# Designing a two-helix binder against the transcriptional regulator MntR

## The site and the starting interface

The chemical problem at this site was that greasy and charged surface lay side by side. The target was the transcriptional regulator MntR from an alphaproteobacterium, in a sequence that may be only one domain of the protein. MntR proteins are best known for controlling genes of manganese uptake. The chosen surface was mostly helical, with patches of leucine, phenylalanine, isoleucine and alanine broken up by arginines, lysines and acidic residues. A binder had to cover the greasy patches while coping with the charges set among them.

All of the structures described here were modelled, and whether a change helped or hurt binding was likewise a computed prediction that no experiment has checked.

Target sequence: MGRHRLRHDVANRHDDRSAGTAVSELTGAARRAAAFRRMRDAQRTEVAEDYVELIGDLIAETGEARLTDLSEHLGVSHATAAKVVQRLQREGLVESRPYRSIFLTEDGAAVAAMSRDRHRIVHEFLRALGVSELNAEADAEGIEHHVSQETLDALARLTRKLAKS

Starting binder sequence: RRRRRRRRSRRRRRLRRRFYAFERMYEILQRVLEKNGNDPEIRRILEEIIRTFERWIEFFAFALRQ

Here is the predicted structure of the unmutated complex.
């Protein structure tokens, strides 16, 4: 287990235990509510970005994106994919009509481009530090939707500084 | 239903993968700080990023226990 700083199995360096435990008890309900809200918001953003990115990829690769394509690539039901596309249309990211191809709006294309750029920034940082291509790809996917643009800019700056060393 | 059970299992798997990705990055960031922490600009940036990752790791650990 590579969780040296966050090891739960021993808990001997956890938090100088007494202080951390007391604080947790006082704010437990508030912390739980905030955690679930943060998770829900992050997942909504991740889903939206995954969809617009895939729609853009399908259009570039095959000339069109259809609901069936999204369902197949993402491993979700037609009903689930339709619900997400409907939301994206309300948000101004796609245009969709029954039995027609799905298109990105200008805003949707911008979101897709930003998502690809976020992936690249995290991926390049990890590669610069010697992380394997396979792990850098997987780790970038796991991280990119959960960090702010400010954090991404900081990672890009670090990559440039480390390349100069 | 069966579909709901499969979705919950996939969600937990995704959550676990994110947790591990954040932990790996956290360890990497600590090593970068150790090697380069004498540069005040690098140290400031890294310490902020590390705090952000600590919060996410705690959040993922909490969510996985639910």
């Amino acid at each position: 287990m590579g969780r040296h700083r966050l090891r739960h199995d021993v808990a001997n360096r956890h938090d100088d235990r007494s202080a951390g435990t007391a604080v947790s008890e006082l704010t437990g309900a508030a912390r739980r509510a905030a955690a679930f809200r943060r998770m829900r918001d992050a997942q909504r953003t991740e889903v939206a970005e995954d969809y617009v990115e895939l729609i853009g990829d399908l259009i570039a690769e095959t000339g069109e994106a259809r609901l069936t394509d999204l369902s197949e690539h993402l491993g979700v039901s037609h009903a689930t994919a339709a619900k997400v596309v409907q939301r994206l249309q309300r948000e101004g990211l796609v245009e969709s009509r029954p039995y027609r191809s799905i298109f990105l709006t200008e805003d949707g294309a911008a979101v897709a481009a930003m998502s690809r750029d976020r992936h690249r920034i995290v991926h390049e940082f990890l590669r610069a530090l010697g992380v394997s291509e396979l792990n850098a790809e997987a780790d970038a996917e796991g991280i990119e939707h959960h960090v702010s643009q400010e954090t991404l800019d900081a990672l890009a700056r670090l990559t440039r500084k480390l390349a100069k060393s | 239903r069966r579909r709901r059970r499969r979705r919950r299992s996939r969600r937990r798997r995704r959550l676990r993968r994110r947790f591990y990705a954040f932990e790996r990055m956290y360890e990497i960031l600590q090593r970068v700080l150790e090697k380069n922490g004498n540069d005040p600009e690098i140290r400031r940036i890294l310490e902020e990023i590390i705090r952000t990752f600590e919060r996410w790791i705690e959040f993922f650990a909490f969510a996985l226990r639910q």

The binder was a small protein of two helices joined by a short loop, with a very arginine-rich beginning. In the starting model, helix 1 laid Met25 against the target's Phe125, Leu126 and Ile143, while the binder's Arg18 and Arg24 formed salt bridges with the target's Glu46 and Asp139. Helix 2 ran past several target surfaces in turn: Lys161 and Leu158 near its start, Ala154 and Thr151 further along, then His146, and finally Arg38, Ala35 and Arg32. Its side chains there were largely hydrophobic, among them Leu46, Trp56, Phe59 and Phe62.

Each variant below carried a single change to the parent sequence, meaning the best design so far.

## Helix 1 at Asp139 and helix 2 at His146

The first variant was M25Y, and it was classified as affinity-enhancing by the prediction, so it became the parent sequence. Met25 had packed on the target's Phe125, Leu126 and Ile143. Tyr25 kept Leu126 and Ile143, reached Leu129, Val131 and Asp139, and made a hydrogen bond to Asp139. A likely reason is that tyrosine offered both a ring for the greasy residues and a polar group for the acid beside them. The binder also shifted on the target, and Glu48 gained a salt bridge with the target's Arg157, so the new side chain may not account for the whole gain.

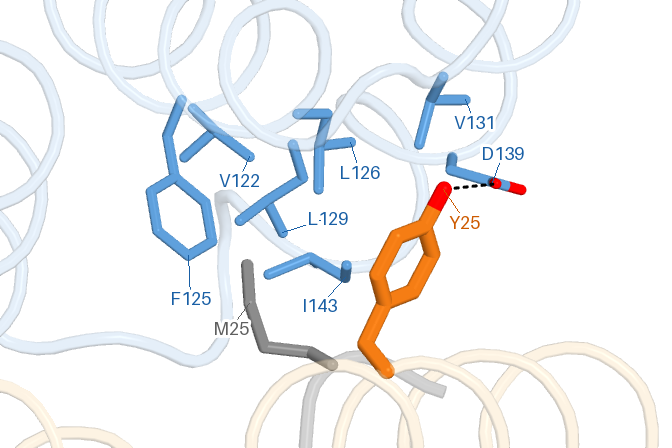
M25Y in close-up, with the old side chain in gray, the new one in orange and the target's residues, including Leu126, Asp139 and Ile143, in blue. Each close-up shows one of several predicted models, with close polar atoms joined by dashes; the text goes by what most predictions agree on, which may be fewer bonds.

Next came W56V, in the middle of helix 2. Looking at W56V, the predicted binding verdict was favorable, and valine was carried forward. Trp56 had packed on the target's His146 and hydrogen-bonded to its backbone. Val56 made only slight contact with that histidine. Elsewhere, the binder's Tyr26 and Ile57 came to rest on the target's Leu6. The contacts do not really explain this result: the position itself gave up a hydrogen bond and most of its packing, yet the design was still expected to bind better.

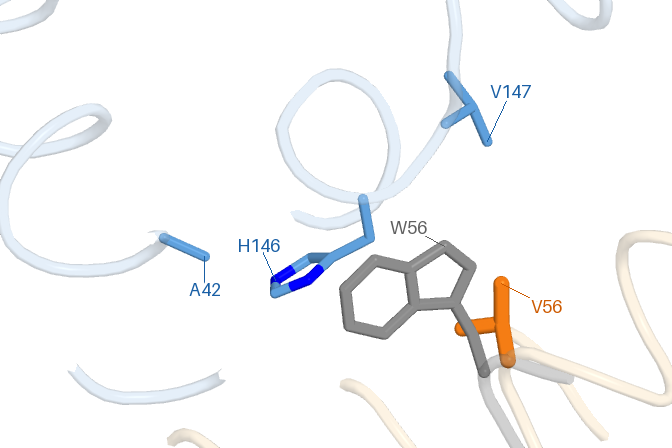
W56V in close-up, with the target's Ala42, His146 and Val147.

## The start of helix 1 and the end of helix 2

R11M changed a residue in the arginine-rich stretch at the start of helix 1. The predicted binding call for R11M against the target was a loss, and the parent sequence stayed as it was. Arg11 had made only passing contact with the target's Gln43. Met11 packed on Phe36, Met39 and Arg40, and its neighbors Arg12 and Leu15 also settled on Phe36. The binder shifted, however, and helix 2 lost ground: Phe59 came away from the target's Met39, Phe62 from Ala35 and Ile57 from Leu6. The new greasy contacts may have been bought at the expense of those on helix 2.

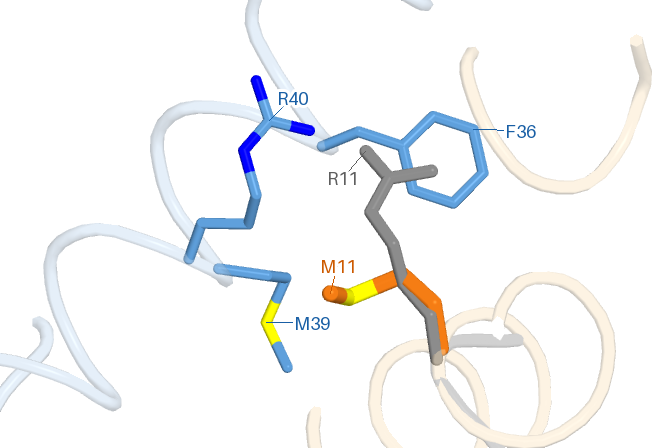
R11M in close-up, with the old binder laid onto the new pose and the target's Phe36, Met39 and Arg40 shown.

F59D put an acid in place of an aromatic ring near the end of helix 2. Following F59D, this binder was predicted to bind the target more strongly, and aspartate joined the parent sequence. Phe59 had packed on the target's Ala35, Arg38 and Met39. Asp59 still touched Ala35 and Met39, and it formed a salt bridge with Arg38. The plainest inference is that a negative charge suited this arginine better than a ring did. The gain came despite losses elsewhere, including a hydrogen bond from the binder's Arg18 to the target's His146.

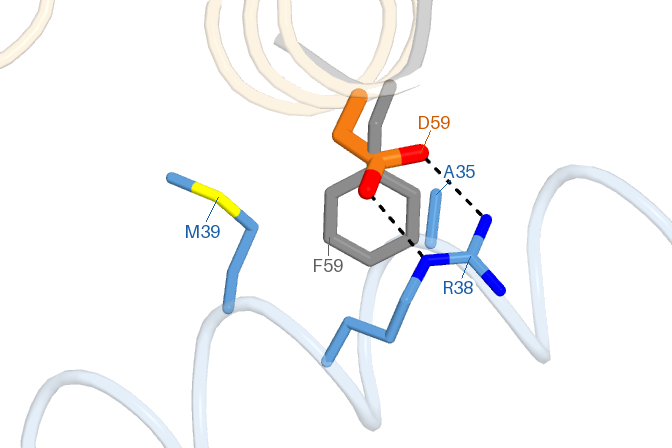
F59D in close-up, with the target's Ala35, Arg38 and Met39.

R14Y returned to the arginine-rich stretch of helix 1. In the computed ranking it was a regression from the parent sequence, which was therefore kept. Arg14 had made no steady contact with the target, whereas Tyr14 formed a hydrogen bond to Glu46. The only contact lost was the packing of the binder's Phe62 on the target's Ala35, some distance away. These contacts do not account for the drop. The variant is a reminder that an added hydrogen bond does not guarantee a better predicted binder.

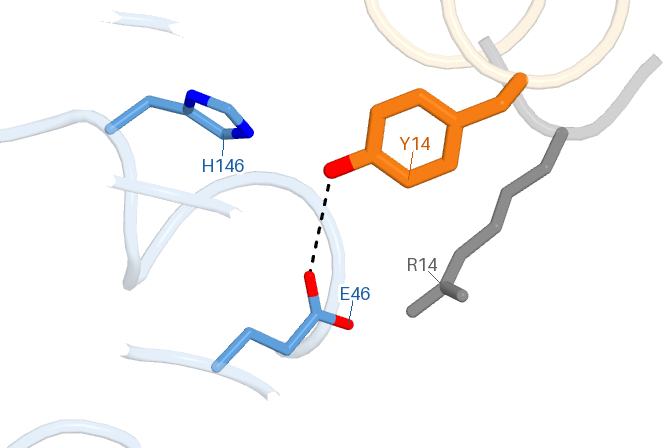
R14Y in close-up, with the target's Glu46 and His146.

## The loop and the outer face of helix 2

G37K placed a lysine in the loop between the two helices. The mutant was classified as affinity-neutral by the prediction, and the parent sequence did not change. Neither Gly37 nor Lys37 made steady contact with the target, and no other contact changed. A positive charge pointing away from the interface had little opportunity to help or harm, which fits the flat result.

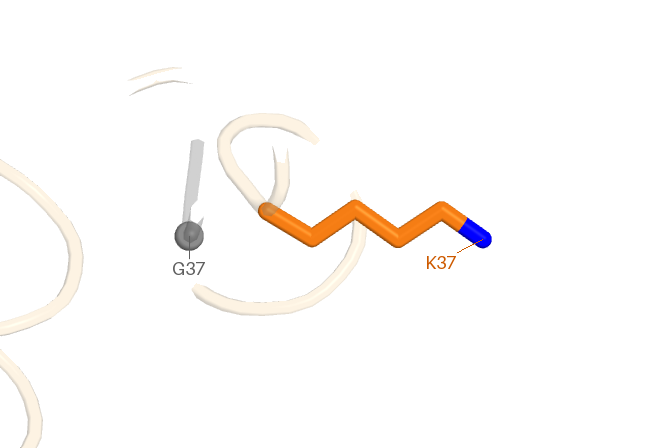
G37K in close-up, at a loop position with no target residue close enough to be drawn.

R55A removed a long, charged side chain from helix 2. Looking at R55A, the predicted verdict was neutral, and arginine stayed in the parent sequence. Arg55 had packed along the target's Arg38 while also holding a like charge close to it. Ala55 made no steady contact. One reading is that the packing and the repulsion had roughly cancelled, so that losing both cost nothing. In this variant the binder's Arg18 also regained its hydrogen bond to the target's His146, with no visible benefit.

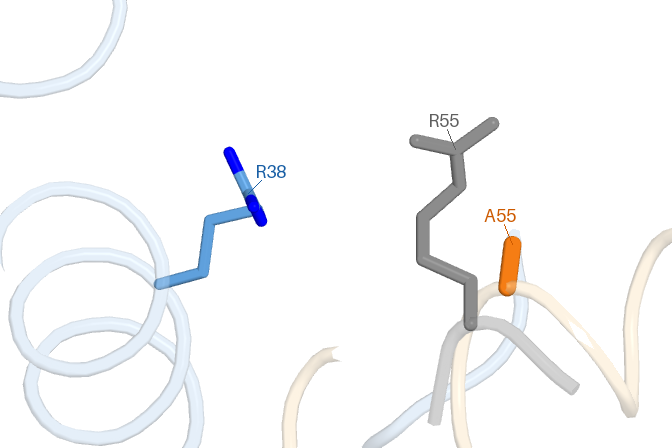
R55A in close-up, with the target's Arg38.

F62Y added a hydroxyl group to a ring near the end of helix 2. The predicted binding call for F62Y was no change, and the parent sequence was kept. Phe62 and Tyr62 both packed on the target's Arg32 and Ala35. The hydroxyl group found no target partner, so the two rings probably did much the same job here.

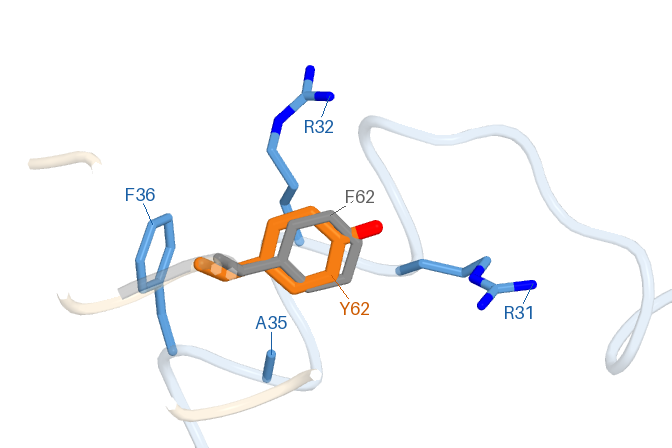
F62Y in close-up, with the target's Arg31, Arg32, Ala35 and Phe36.

## Helix 1 between Asp139 and Glu46

Y25F took only the hydroxyl group from the tyrosine now at position 25. Following Y25F, this binder was predicted to bind the target far more weakly, and tyrosine stayed. Tyr25 had packed on the target's Leu126, Val131, Asp139 and Ile143 and hydrogen-bonded to Asp139. Phe25 still packed on Leu126 and Ile143 and added Val122 and Phe125, but it lost both the hydrogen bond and the contact with Val131. The likely lesson is that greasy contact alone was not enough beside this acid. The binder also shifted, loosening Leu29 from the target's Leu129 and Ile45 from Leu158, so part of the large drop may have come from there.

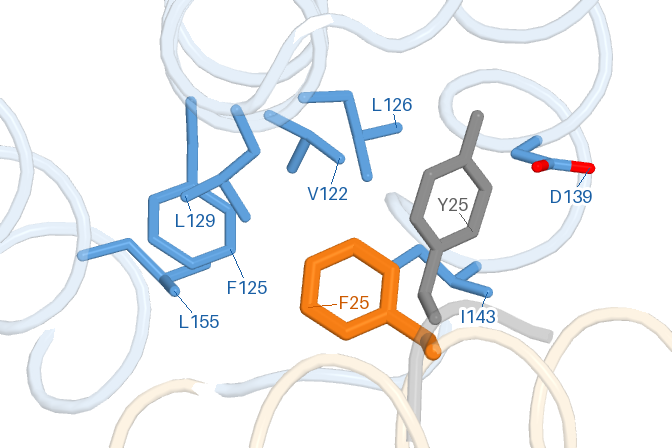
Y25F in close-up, with target residues including Phe125, Leu126, Asp139 and Ile143.

E58F exchanged an acid for a ring on helix 2. In the computed ranking it brought no change from the parent sequence, and glutamate was retained. Glu58 had formed a salt bridge with the target's Arg31. Phe58 packed on Arg31 and Ala35 instead, and the nearby Phe62 gained contact with the target's Phe36. The extra packing may have made up for the lost charge pairing.

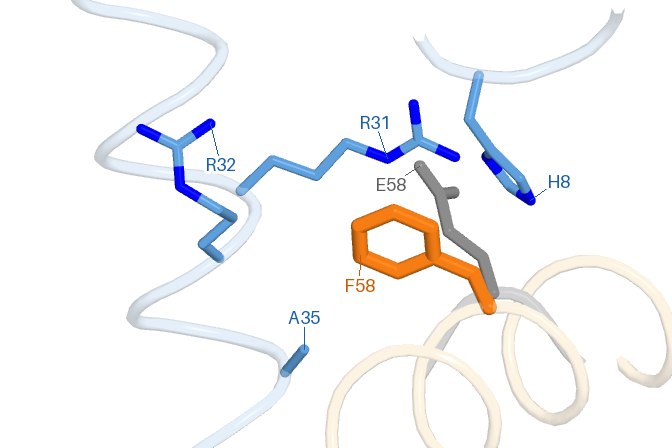
E58F in close-up, with the target's His8, Arg31, Arg32 and Ala35.

R18V replaced a charged residue of helix 1 with a small greasy one. The mutant was classified as affinity-reducing by the prediction, and the parent sequence kept its arginine. Arg18 had formed a salt bridge with the target's Glu46 and packed on Gly142. Val18 held on to Gly142 but could not answer the acid, which is the most direct explanation for the loss. Helix 2 also lost some contact, with Arg55 leaving the target's Arg38 and Asp59 leaving Met39.

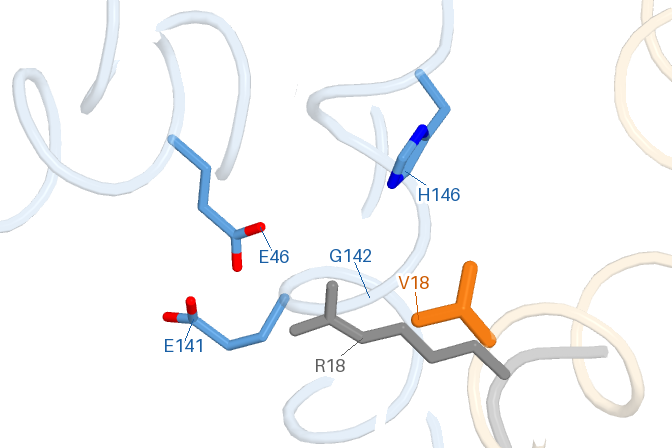
R18V in close-up, with the target's Glu46, Glu141, Gly142 and His146.

## Along helix 2 from Lys161 to His146

E41K reversed the charge near the start of helix 2. Looking at E41K, the predicted binding verdict was neutral, and the parent sequence was unchanged. Glu41 had packed on the target's Lys161 and formed a salt bridge with it, while Lys41 scarcely met it. The binder's Ile45 moved onto Lys161, which may have compensated in part.

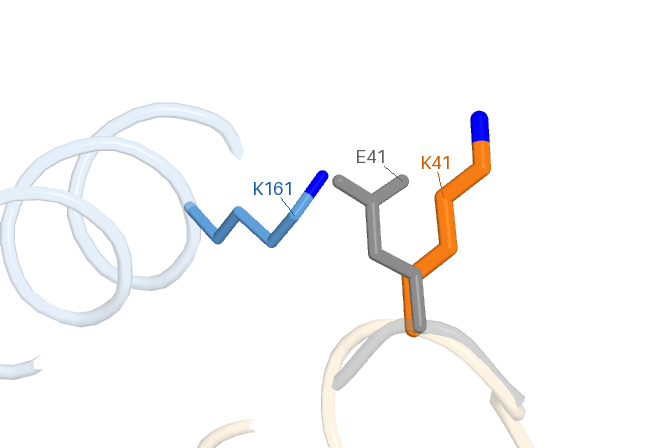
E41K in close-up, with the target's Lys161.

E41P tested a proline at the same place. The predicted binding call was again no change, and glutamate remained. Pro41 also had little contact with the target's Lys161, and Ile45 again packed there. Proline is often tolerated near the start of a helix, which may be why the backbone took it without a predicted penalty.

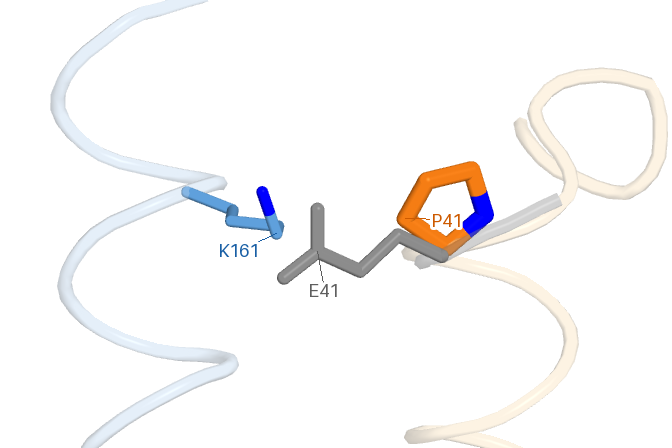
E41P in close-up, with the target's Lys161.

L46F enlarged a greasy side chain about one helical turn after the binder's Ile42. Following L46F, this binder was predicted to bind the target more weakly, and leucine was kept. Leu46 had packed on the target's Leu158. Phe46 made no steady contact with the target at all, and the binder's Leu29 also came away from Leu129. The bulkier ring probably did not fit where leucine had.

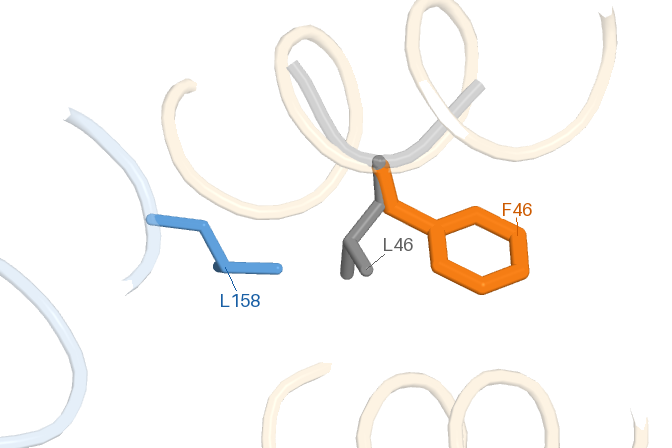
L46F in close-up, with the target's Leu158.

E58S gave position 58 a small polar side chain. In the computed ranking this was no change from the parent sequence, which stood. The salt bridge from Glu58 to the target's Arg31 was gone, and Ser58 only grazed that arginine. As neither serine nor phenylalanine altered the prediction, this salt bridge appears to have contributed little overall.

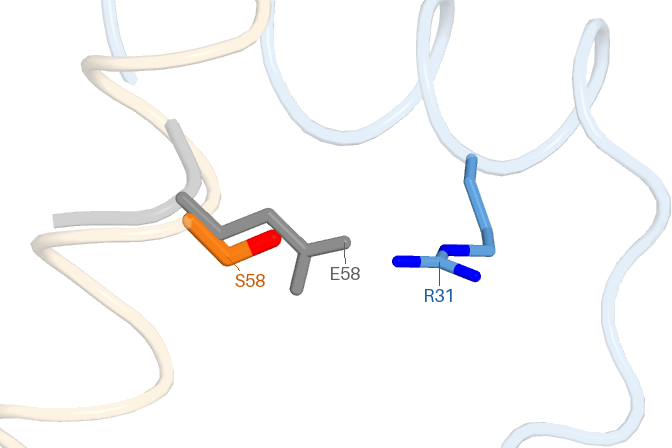
E58S in close-up, with the target's Arg31.

E41R brought an arginine to position 41. The mutant was classified as affinity-neutral by the prediction, and the parent sequence was retained. Arg41 sat close to the target's Lys161, so a salt bridge had given way to two like charges. That this cost nothing suggests the pairing at Lys161 carried little weight, perhaps because long, exposed side chains can move apart.

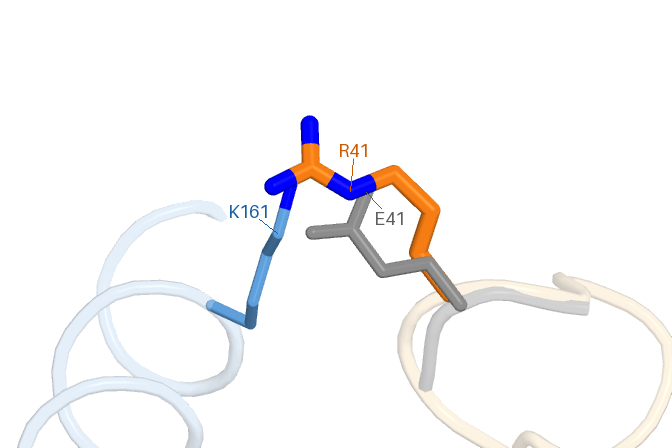
E41R in close-up, with the target's Lys161.

V56I lengthened the valine at position 56 slightly. Looking at V56I, the predicted verdict was neutral, and valine stayed. Val56 and Ile56 both packed on the target's His146. The extra carbon brought no new contact, in keeping with the flat result.

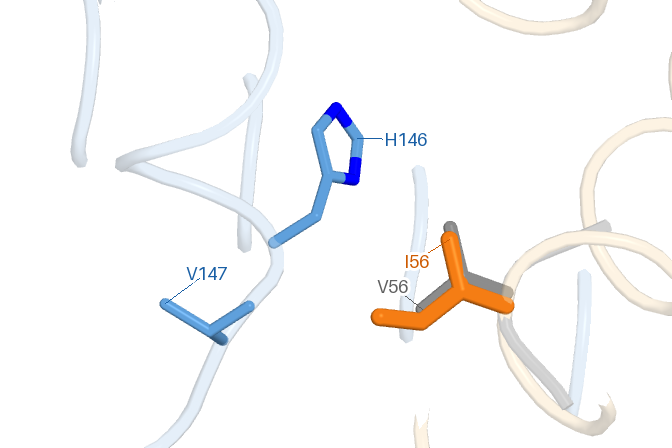
V56I in close-up, with the target's His146 and Val147.

## The resulting design

The best design was the parent sequence carrying M25Y, W56V and F59D. It was predicted to be far better than the starting binder.

Final binder sequence: RRRRRRRRSRRRRRLRRRFYAFERYYEILQRVLEKNGNDPEIRRILEEIIRTFERVIEDFAFALRQ

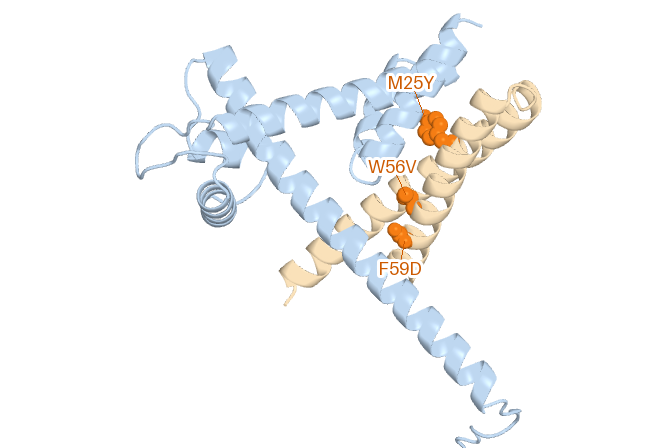
The whole final complex, with the target in pale blue, the binder in pale orange and the side chains that differ from the start as orange spheres.

## What this target wants from a binder

The predictions most clearly favored a tyrosine at position 25, where the binder must satisfy the target's Asp139 as well as the greasy residues around it. Methionine did worse there and phenylalanine far worse, although the binder shifted in both comparisons. On the same helix, the predictions favored a positive charge at position 18 to answer Glu46. Arg24, which formed a salt bridge with Asp139, was never varied, so its value remains an assumption.

On helix 2, an acid at position 59 was favored over phenylalanine, in keeping with the target's Arg38 beside it. Position 46 favored leucine, which rested on Leu158, over the larger phenylalanine. At position 56, a valine or isoleucine against His146 was favored over tryptophan, for reasons the contacts leave open.

Not every charge pair mattered equally. Losing the one with Glu46 was predicted to hurt, while those with Lys161 and Arg31 could be given up without a predicted cost. Positions 41 and 58 therefore look free to serve other needs, such as solubility or folding, as do 37, 55 and, for a swap between phenylalanine and tyrosine, 62.

The predictions advised against adding greasy or aromatic side chains to the start of helix 1 merely to gain contact: methionine at 11 and tyrosine at 14 both touched more of the target and both ranked worse. They also advised against leaving Asp139 or Glu46 facing a purely greasy side chain. The hydrophobic residues at positions 22, 29, 45 and 49 packed on the target in the final model but were not varied, so keeping them is the cautious choice rather than a tested one.